# Nanobody edits against ribosomal protein L9

Target, 50S ribosomal protein L9 from Pseudomonas: DSRAAQLAELEVTITATAGDEGKLFGSIGTHDIADALTASGVEVQKSEVRLPNGTIRNVGEFDVAVHLHAEVEATVRVVVVAA

Starting binder, a nanobody numbered sequentially along its chain: QVQLQESGGGLVAAGGSLRLSCAASGNTSGIEDMGWYRQAPGKERELVASIFSDGSTDYADSVKGRFTISRDNAKNTVYLAMASLKPEDTAVYYCAAALAPPDGYVSTPPEERVYWGQGTQVTVSS

Predicted complex (target, then binder):
């Protein structure tokens, strides 16, 4: 799957509202990550994005699994920054 | 869309108390977090207090022990009880609400899911 190779090279940045200690006001879900990846040129559906511990609630750098099909998984770097 | 209306601001002597209220209206079913920010003249807007969907709270260090955030989910209203007020608490206080990521929904960036009220002035005289 050519998407796996593209995702391995990819880092996406998502801007969110956060407090001084980096806790998000609001949350980032699978839809947000899929949209960021699709906007960067790799079409990804929210159902393909895995967040096993729930939505992202802090600024930081996150390695997020993308399940392309049963035996193919890519990891993307998602960077969440304060607005 | 969500609209936020603050009330309860005003002038108060140092050491005094105020209670701010903020009512949310419009499409409120998606609100996950509510909170209060403030902006003093010449300063950047800063967090005062947040109350999250799980009921947990977060406070700026400068207000811990003096301010209490609470929420009435049935009324979609958030409150800020402010006690032991100091002149440095003088600011415009803004209500904020963050909507949860929608399920099956076309993109709205996370920062665009945060809604802000018009602000209410709190002035603490020395």
């Amino acid at each position: 799957d050519s998407r796996a190779a593209q995702l391995a090279e990819l880092e996406v940045t998502i801007t969110a509202t956060a407090g001084d200690e980096g806790k998000l006001f609001g949350s980032i879900g699978t839809h947000d990550i899929a949209d960021a990846l699709t906007a960067s040129g790799v079409e990804v559906q929210k159902s393909e994005v895995r967040l096993p511990n729930g939505t992202i609630r802090n600024v930081g750098e996150f390695d997020v699994a993308v399940h392309l099909h049963a035996e193919v998984e890519a990891t993307v770097r998602v960077v969440v920054v304060a607005a | 869309q969500v609209q936020l209306q603050e009330s309860g601001g005003g002038l108060v002597a140092a050491g005094g108390s105020l209670r701010l209220s903020c009512a949310a209206s419009g499409n409120t079913s998606g609100i996950e977090d509510m909170g209060w920010y403030r902006q003093a003249p010449g300063k950047e807007r800063e967090l005062v207090a947040s109350i999250f969907s799980d009921g947990s709270t977060d406070y700026a260090d400068s207000v811990k022990g003096r301010f209490t955030i609470s929420r009435d989910n049935a009324k979609n209203t958030v409150y800020l009880a402010m006690a032991s007020l100091k002149p440095e608490d003088t600011a415009v206080y803004y209500c904020a609400a963050a909507l949860a990521p929608p399920d099956g929904y076309v993109s709205t960036p996370p920062e665009e899911r945060v809604y802000w009220g018009q602000g209410t002035q709190v002035t603490v005289s020395s």

Every structure and every outcome below is computed; no laboratory measurement of binding stands behind any of them.

## CDR3 beside the helix at His31 and Asp35

Problem: Tyr105 and Ser107 sit in CDR3, the binder's third and longest target-facing loop. What happens to the starting design, which is the first running best, when it takes Tyr105Ser and Ser107Lys together?

Solution: The mutant shows a plain predicted loss, so the starting design remains the running best. Tyr105 only grazes target His31, and Ser105 has no lasting contact. Lys107 does gain something, packing against target Asp35 and forming a salt bridge with it. But the whole pose shifts, and binder Glu32 loses its hydrogen bonds to target Ser27 and its salt bridge with target Arg57. Asp33 picks up hydrogen bonds to Ser27, and Tyr37 packs against Phe25. One new charge pair probably does not make up for the one lost at Arg57.

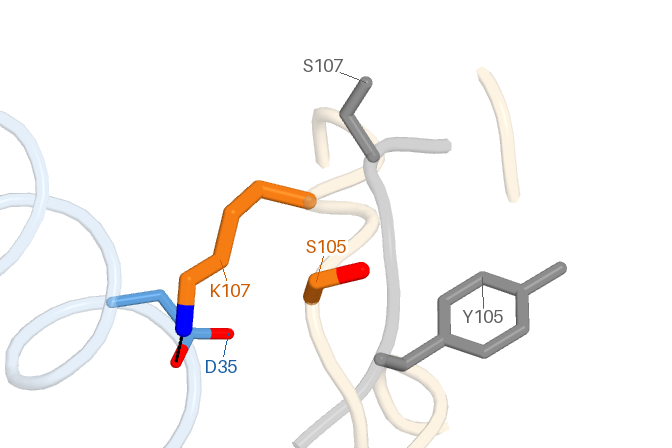
Close-up of Ser107Lys and Tyr105Ser, with the old binder laid onto the new pose: old side chains gray, new ones orange, and target residue Asp35 blue. Here and below, any dashes link polar atoms that lie close in one sampled model; only those that persist from model to model count as bonds in the text.

## CDR loops around Phe25 and His31

Problem: Glu32 lies in CDR1 and Ser50 in CDR2. How does the running best respond to Glu32Tyr plus Ser50Phe?

Solution: This mutant falls far behind in the prediction, and the running best stands. Glu32 had packed on target Gly26, hydrogen-bonded to Ser27 and paired its negative charge with Arg57, while Ser50 had packed on Phe25. With both edits in place, the model finds no placement it can trust, so there are no new contacts to read. Tyrosine cannot supply the negative charge that Arg57 favors, which may be part of the reason. The bulk of Phe50 may be another, and the two cannot be separated here.

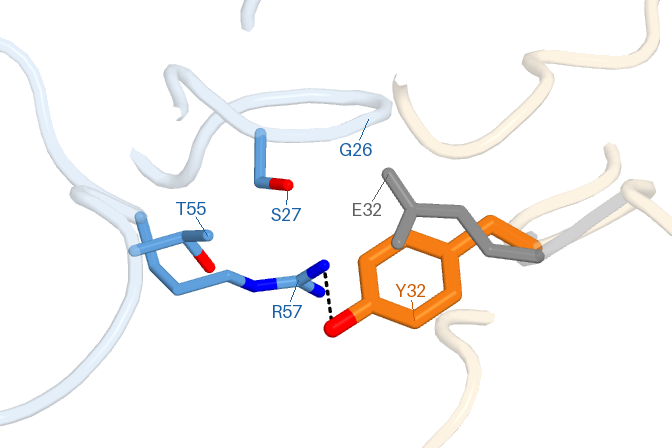
Close-up of Glu32Tyr, with target residues Gly26, Ser27, Thr55 and Arg57.

Problem: Two more CDR3 positions change together, Ala96Asn and Val106His. Does the binder keep its hold?

Solution: A large predicted loss follows, and the running best is unchanged. Ala96 had packed on target Phe25, and Val106 had come only marginally close to His31. The mutant has no reliable modelled pose. A polar asparagine is likely a poorer neighbor for the aromatic Phe25 than alanine is, but Val106His came along too, so the blame cannot be assigned.

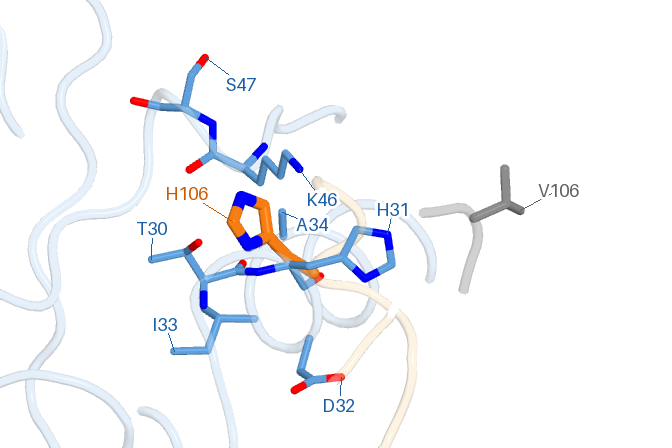
Close-up of Val106His, with the variant laid onto the earlier design's pose and target residues Thr30, His31, Asp32, Ile33, Ala34, Lys46 and Ser47.

Problem: Ala98, also in CDR3, is edited alone. What does Ala98Trp do?

Solution: It comes out far behind in the prediction, so Ala98 stays. The small alanine had packed on target Phe25, and with tryptophan there the model no longer settles on a dependable pose. Since this is the only edit, the loss belongs to it. The likeliest reason is size: the space beside Phe25 seems too tight for such a large side chain.

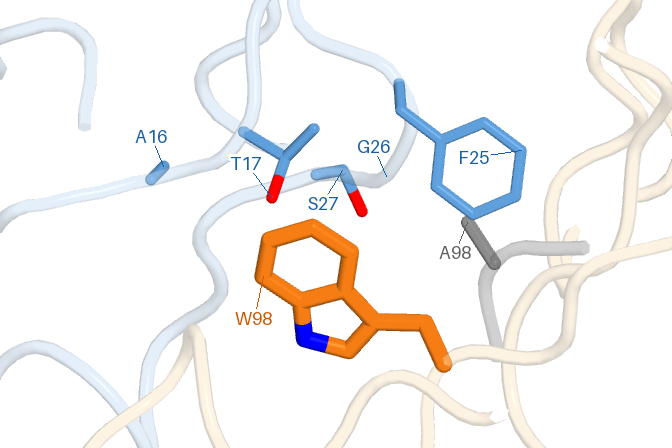
Close-up of Ala98Trp, with target residues Ala16, Thr17, Phe25, Gly26 and Ser27.

Problem: CDR3 position 105 returns, this time by itself. How does Tyr105Lys fare?

Solution: The mutant is behind in the prediction, a plain loss, and Tyr105 is kept. Tyr105 had touched target His31 only lightly, and Lys105 finds no steady partner. The pose shifts as well: Glu32 gives up its hydrogen bonds to Ser27 and its salt bridge with Arg57, while Asp33 gains hydrogen bonds to Ser27 and Tyr37 packs on Phe25. The loss of the Glu32–Arg57 charge pair plausibly outweighs those gains.

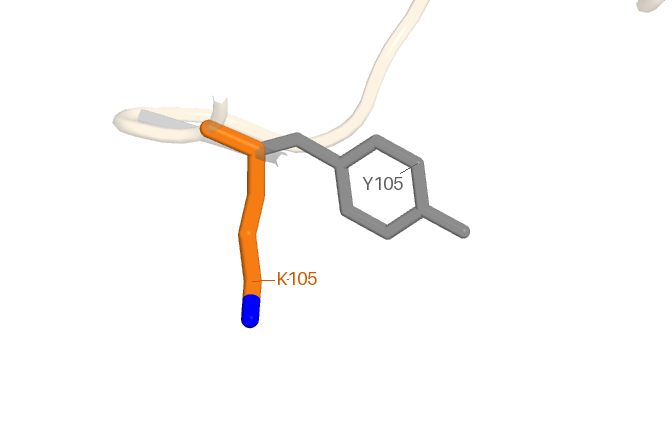
Close-up of Tyr105Lys, with the old binder laid onto the new pose and no target residue close enough to be drawn.

## CDR3 along the helix and Lys46

Problem: Tyr105Ser is now paired with Thr28Ile, an edit in CDR1. Where does this pair leave the binder?

Solution: It comes out ahead, a plain predicted gain, and becomes the running best with Ile28 and Ser105. The contacts say little about why. Neither Thr28 nor Ile28 holds on to the target, and Ser105 stays just as marginally near His31 as Tyr105 was. The gain cannot be credited to either edit, though it does show that the tyrosine ring at 105 is dispensable in the prediction.

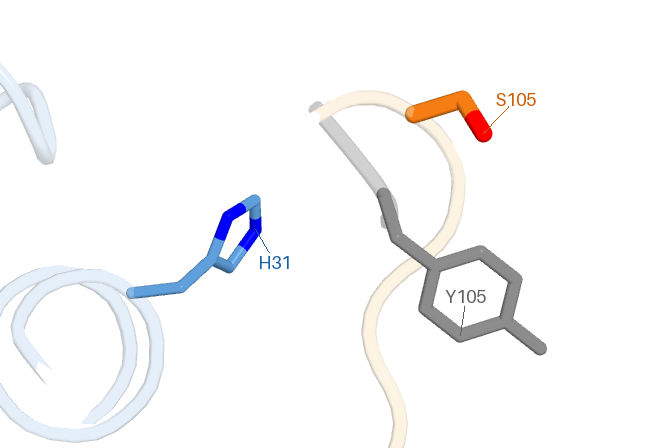
Close-up of Tyr105Ser, with target residue His31.

Problem: In CDR3, Asp103Glu keeps the negative charge but lengthens the side chain, and Val106Thr accompanies it. Is the charge enough?

Solution: There is a plain predicted loss, and the running best keeps Asp103 and Val106. Asp103 had formed a salt bridge with target Lys46 as well as a hydrogen bond from its own backbone; Glu103 keeps neither. Thr106 merely comes near Asp35. Elsewhere, Glu32 loses its salt bridge with Arg57 and Ser107 its hydrogen bond to Asp35. The extra length of glutamate may spoil the fit at Lys46, although Val106Thr could contribute.

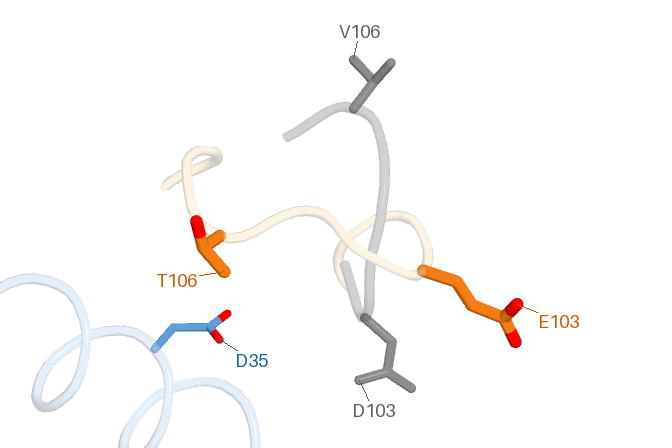
Close-up of Asp103Glu and Val106Thr, with the old binder laid onto the new pose and target residue Asp35.

Problem: Pro102Leu and Arg113Ser both fall in CDR3. What becomes of the running best when it carries them?

Solution: The predicted loss is large, and neither edit is kept. Pro102 had packed on target His31. Arg113 had done more, with a side-chain hydrogen bond to the backbone of Ser27 and a salt bridge with Asp32. The mutant yields no pose worth trusting. Serine has no positive charge to offer Asp32, which probably hurts, but the share due to Pro102Leu is unknown.

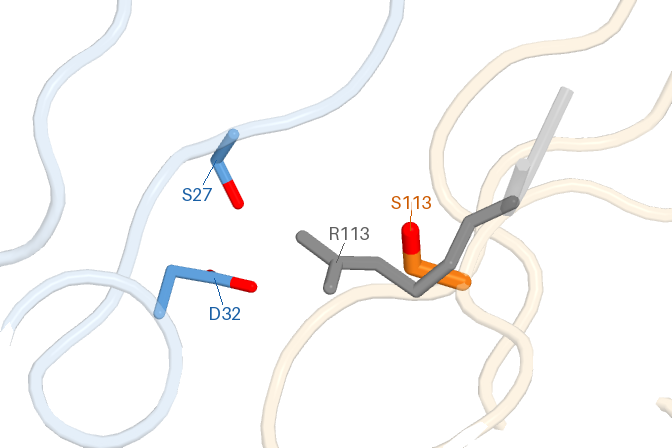
Close-up of Arg113Ser, with target residues Ser27 and Asp32.

Problem: Pro101Trp puts a large aromatic ring in CDR3, and Ser107His joins it. Does more surface mean a better hold?

Solution: Not in the prediction, where the mutant comes out plainly behind and the running best stays put. His107 keeps the hydrogen bond to target Asp35 and packs on it too. Trp101, however, gives up proline's packing on Ser27, Ile28 and Gly29 and only brushes His31. Pro102 also loses its packing on His31, and Asp58 ends up near the like-charged Glu21. The large ring probably does not fit where the compact proline did.

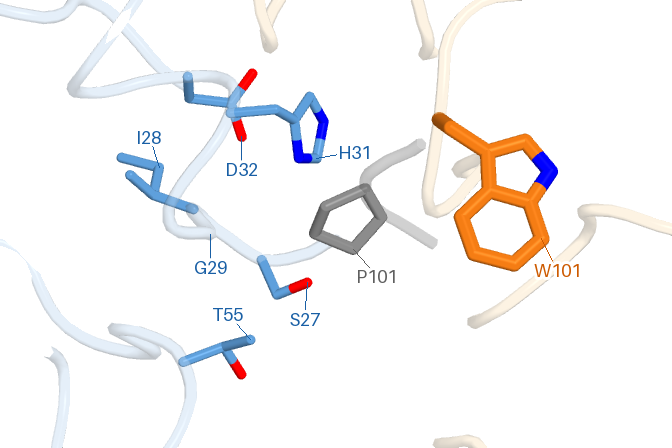
Close-up of Pro101Trp, with target residues Ser27, Ile28, Gly29, His31, Asp32 and Thr55.

## The loop from Lys23, Arg57 and the nearby helix

Problem: Asp33Tyr in CDR1 and Ala98Lys in CDR3 are made together. How does the binder cope?

Solution: It falls far behind in the prediction, so Asp33 and Ala98 remain. Asp33 had packed on target Phe25, hydrogen-bonded to the backbone of Gly26 and formed a salt bridge with Arg57; Ala98 had packed on Phe25. No believable pose emerges for the mutant. Losing a negative charge opposite Arg57 is one likely cost, and placing a long, charged lysine against Phe25 is another.

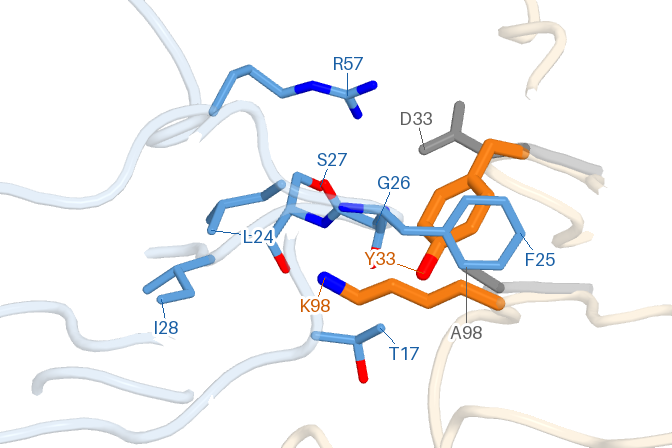
Close-up of Asp33Tyr and Ala98Lys, with the variant laid onto the earlier design's pose and target residues Thr17, Leu24, Phe25, Gly26, Ser27, Ile28 and Arg57.

Problem: CDR2 carries Phe52. What follows from Phe52Thr alone?

Solution: A plain predicted gain follows, and Thr52 joins the running best. Phe52 had packed on target Lys23, whereas Thr52 makes only a slight approach to Arg57. The gains lie in the neighboring framework: Tyr37 now hydrogen-bonds to the backbone of Ala18 and packs on Phe25, and Leu47 packs on Asp20. Removing the bulky ring may let this side of the binder settle closer.

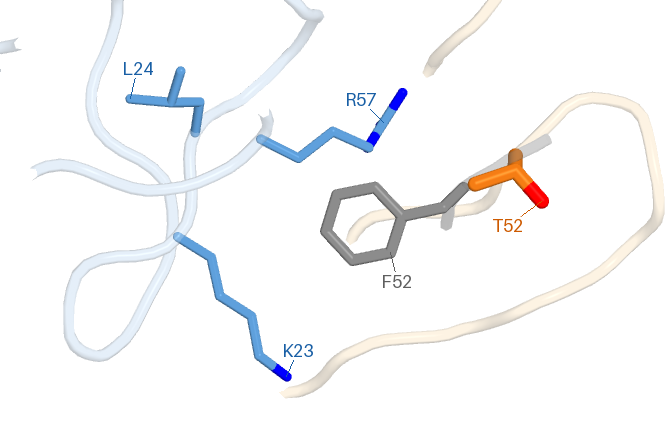
Close-up of Phe52Thr, with target residues Lys23, Leu24 and Arg57.

Problem: Ile28Thr restores the original CDR1 residue, while Pro109Thr alters CDR3. Is the pair worth carrying?

Solution: In the prediction, yes: the mutant comes out plainly ahead and becomes the running best, with Thr28 and Thr109. Position 28 touches nothing on the target before or after, and Thr109 only skirts Asp32. Contacts appear elsewhere, as the backbone of Val106 hydrogen-bonds to His31 and Glu111 packs on Ala83. How the edits bring this about is not clear from the contacts, nor is which one matters.

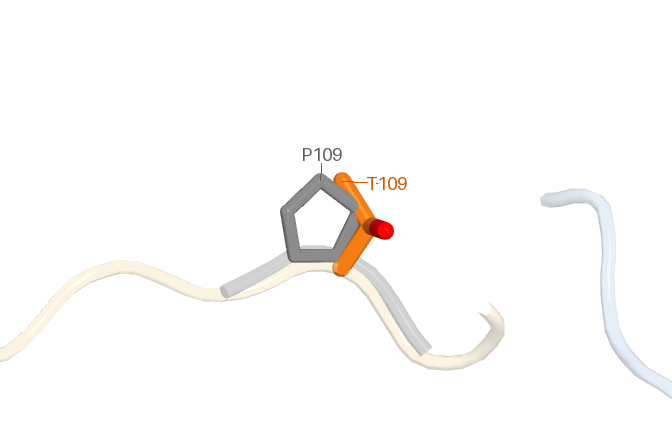
Close-up of Pro109Thr, with no target residue close enough to be drawn.

Problem: Thr52Glu places a negative charge in CDR2, near target Lys23 and Arg57. Does it pay?

Solution: The prediction shows practically no change, and the running best keeps Thr52. Glu52 does form salt bridges with both Lys23 and Arg57, and Pro101 packs on Ser27. Against that, Tyr37 loses its hydrogen bond to the backbone of Ala18, and binder Glu46 lies close to the like-charged Asp20. The gains and costs perhaps cancel.

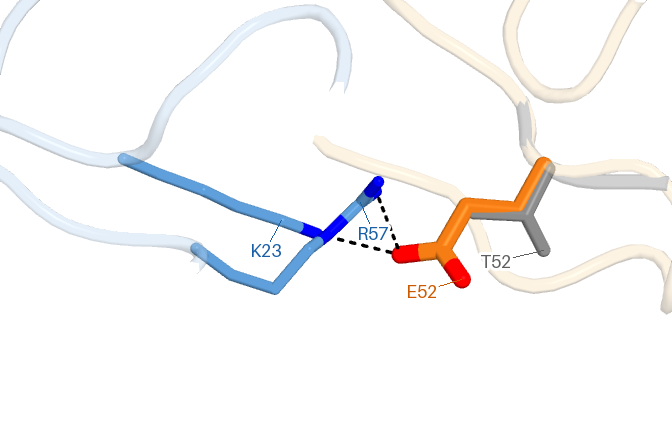
Close-up of Thr52Glu, with target residues Lys23 and Arg57.

## The Phe25 and Ile28 surface

Problem: Ala98Leu tests a greasy side chain of middling size in CDR3. Can it replace alanine?

Solution: The mutant suffers a large predicted loss, and Ala98 stays. Alanine had packed on target Phe25; with leucine, the modelled pose is no longer dependable. Leucine is as water-shy as one could ask, so polarity is not the trouble. Size is the likelier cause, even for a side chain much smaller than tryptophan.

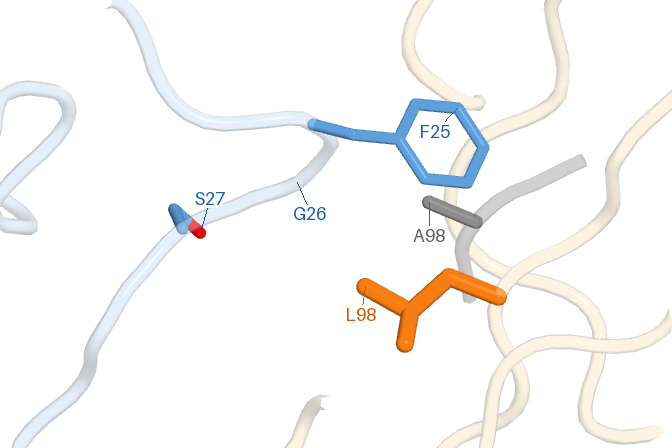
Close-up of Ala98Leu, with target residues Phe25, Gly26 and Ser27.

Problem: Val114, near the end of CDR3, becomes threonine. How much does Val114Thr, a change of similar size, matter?

Solution: A great deal: it lands far behind in the prediction, and Val114 is retained. Thr114 still packs on target Phe25, as valine did. What disappears is Tyr37's hydrogen bond to the backbone of Ala18 and Glu111's packing on Ala16 and Ala83. Threonine's polar hydroxyl may suit this greasy spot poorly, though the contacts alone hardly account for so large a drop.

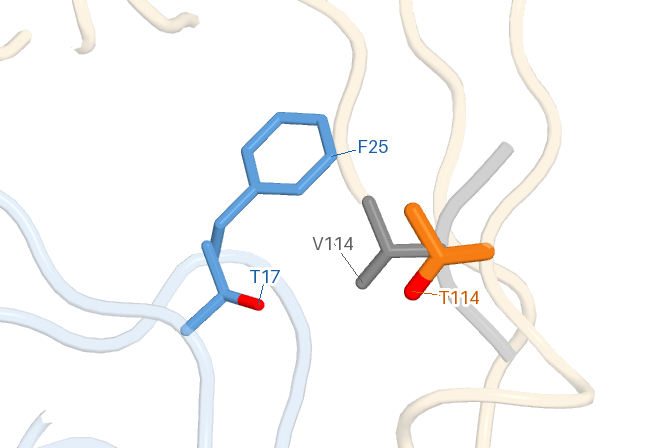
Close-up of Val114Thr, with target residues Thr17 and Phe25.

Problem: Pro101Thr and Val114Ser, both in CDR3, are combined. What does the running best make of them?

Solution: The predicted loss is again large, and both original residues stay. Pro101 had packed on target Ile28 and Gly29, and Val114 on Phe25. The mutant has no trustworthy pose. Both edits swap a nonpolar side chain for a polar one, which probably weakens the greasy contacts, but their separate effects remain unknown.

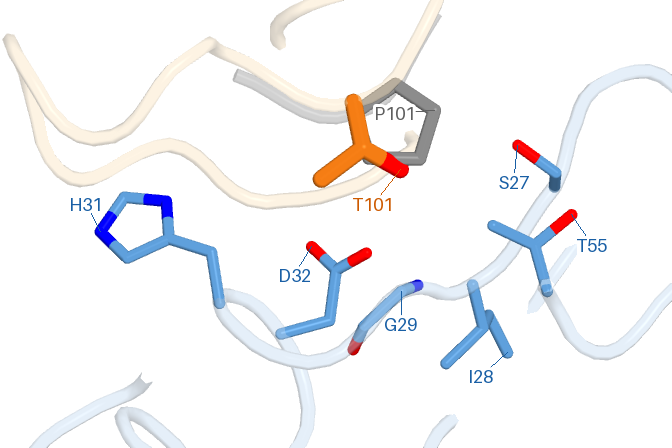
Close-up of Pro101Thr, with target residues Ser27, Ile28, Gly29, His31, Asp32 and Thr55.

## The final design

The overall best is the mutant that brought in Pro109Thr. It differs from the starting design by Phe52Thr, Tyr105Ser and Pro109Thr, and comes out far ahead of it in the prediction.

Final binder: QVQLQESGGGLVAAGGSLRLSCAASGNTSGIEDMGWYRQAPGKERELVASITSDGSTDYADSVKGRFTISRDNAKNTVYLAMASLKPEDTAVYYCAAALAPPDGSVSTTPEERVYWGQGTQVTVSS

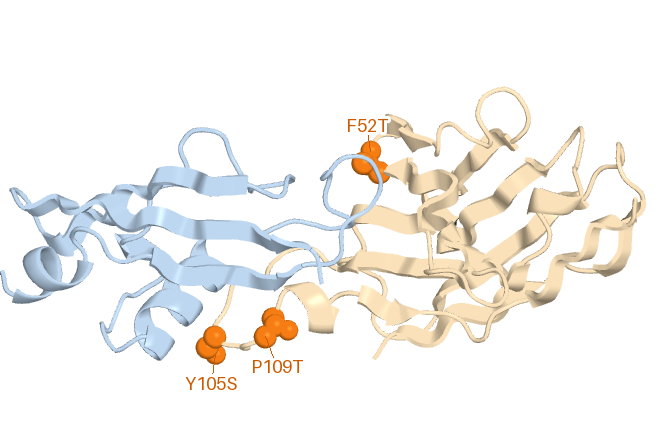
The whole final complex, with the target pale blue, the binder pale orange, and the side chains that differ from the start as orange spheres.

## What this target wants from a binder

The predictions favor a snug, mostly nonpolar seat for target Phe25. Position 98 should stay small: leucine and tryptophan each cost a great deal on their own. Position 114 favors valine, since threonine alone is a large loss. Alanine at 96 and serine at 50 also suit Phe25, though their replacements were tried only alongside other edits.

Around that seat, charges should match. Acids at 32 and 33 face Arg57, Asp103 faces Lys46, and Arg113 faces Asp32. Every replacement there came out behind, but always with a second edit, so these lessons are likely rather than isolated. Even Asp103Glu, which keeps the charge, was part of a loss.

Compact proline at 101 suits Ile28 and Gly29; tryptophan and threonine both came out behind, again in company. At 107, serine's hydrogen bond to Asp35 appears sufficient, as lysine and histidine also reached Asp35 in mutants that lost ground.

At the edge, less can be more. Threonine at 52 is predicted to beat phenylalanine, and glutamate adds nothing overall despite two salt bridges. Serine is acceptable at 105, where lysine alone is a loss. What to avoid, then, is bulk beside Phe25, polar groups at 114, and any new contact that costs the binder its hold on Arg57.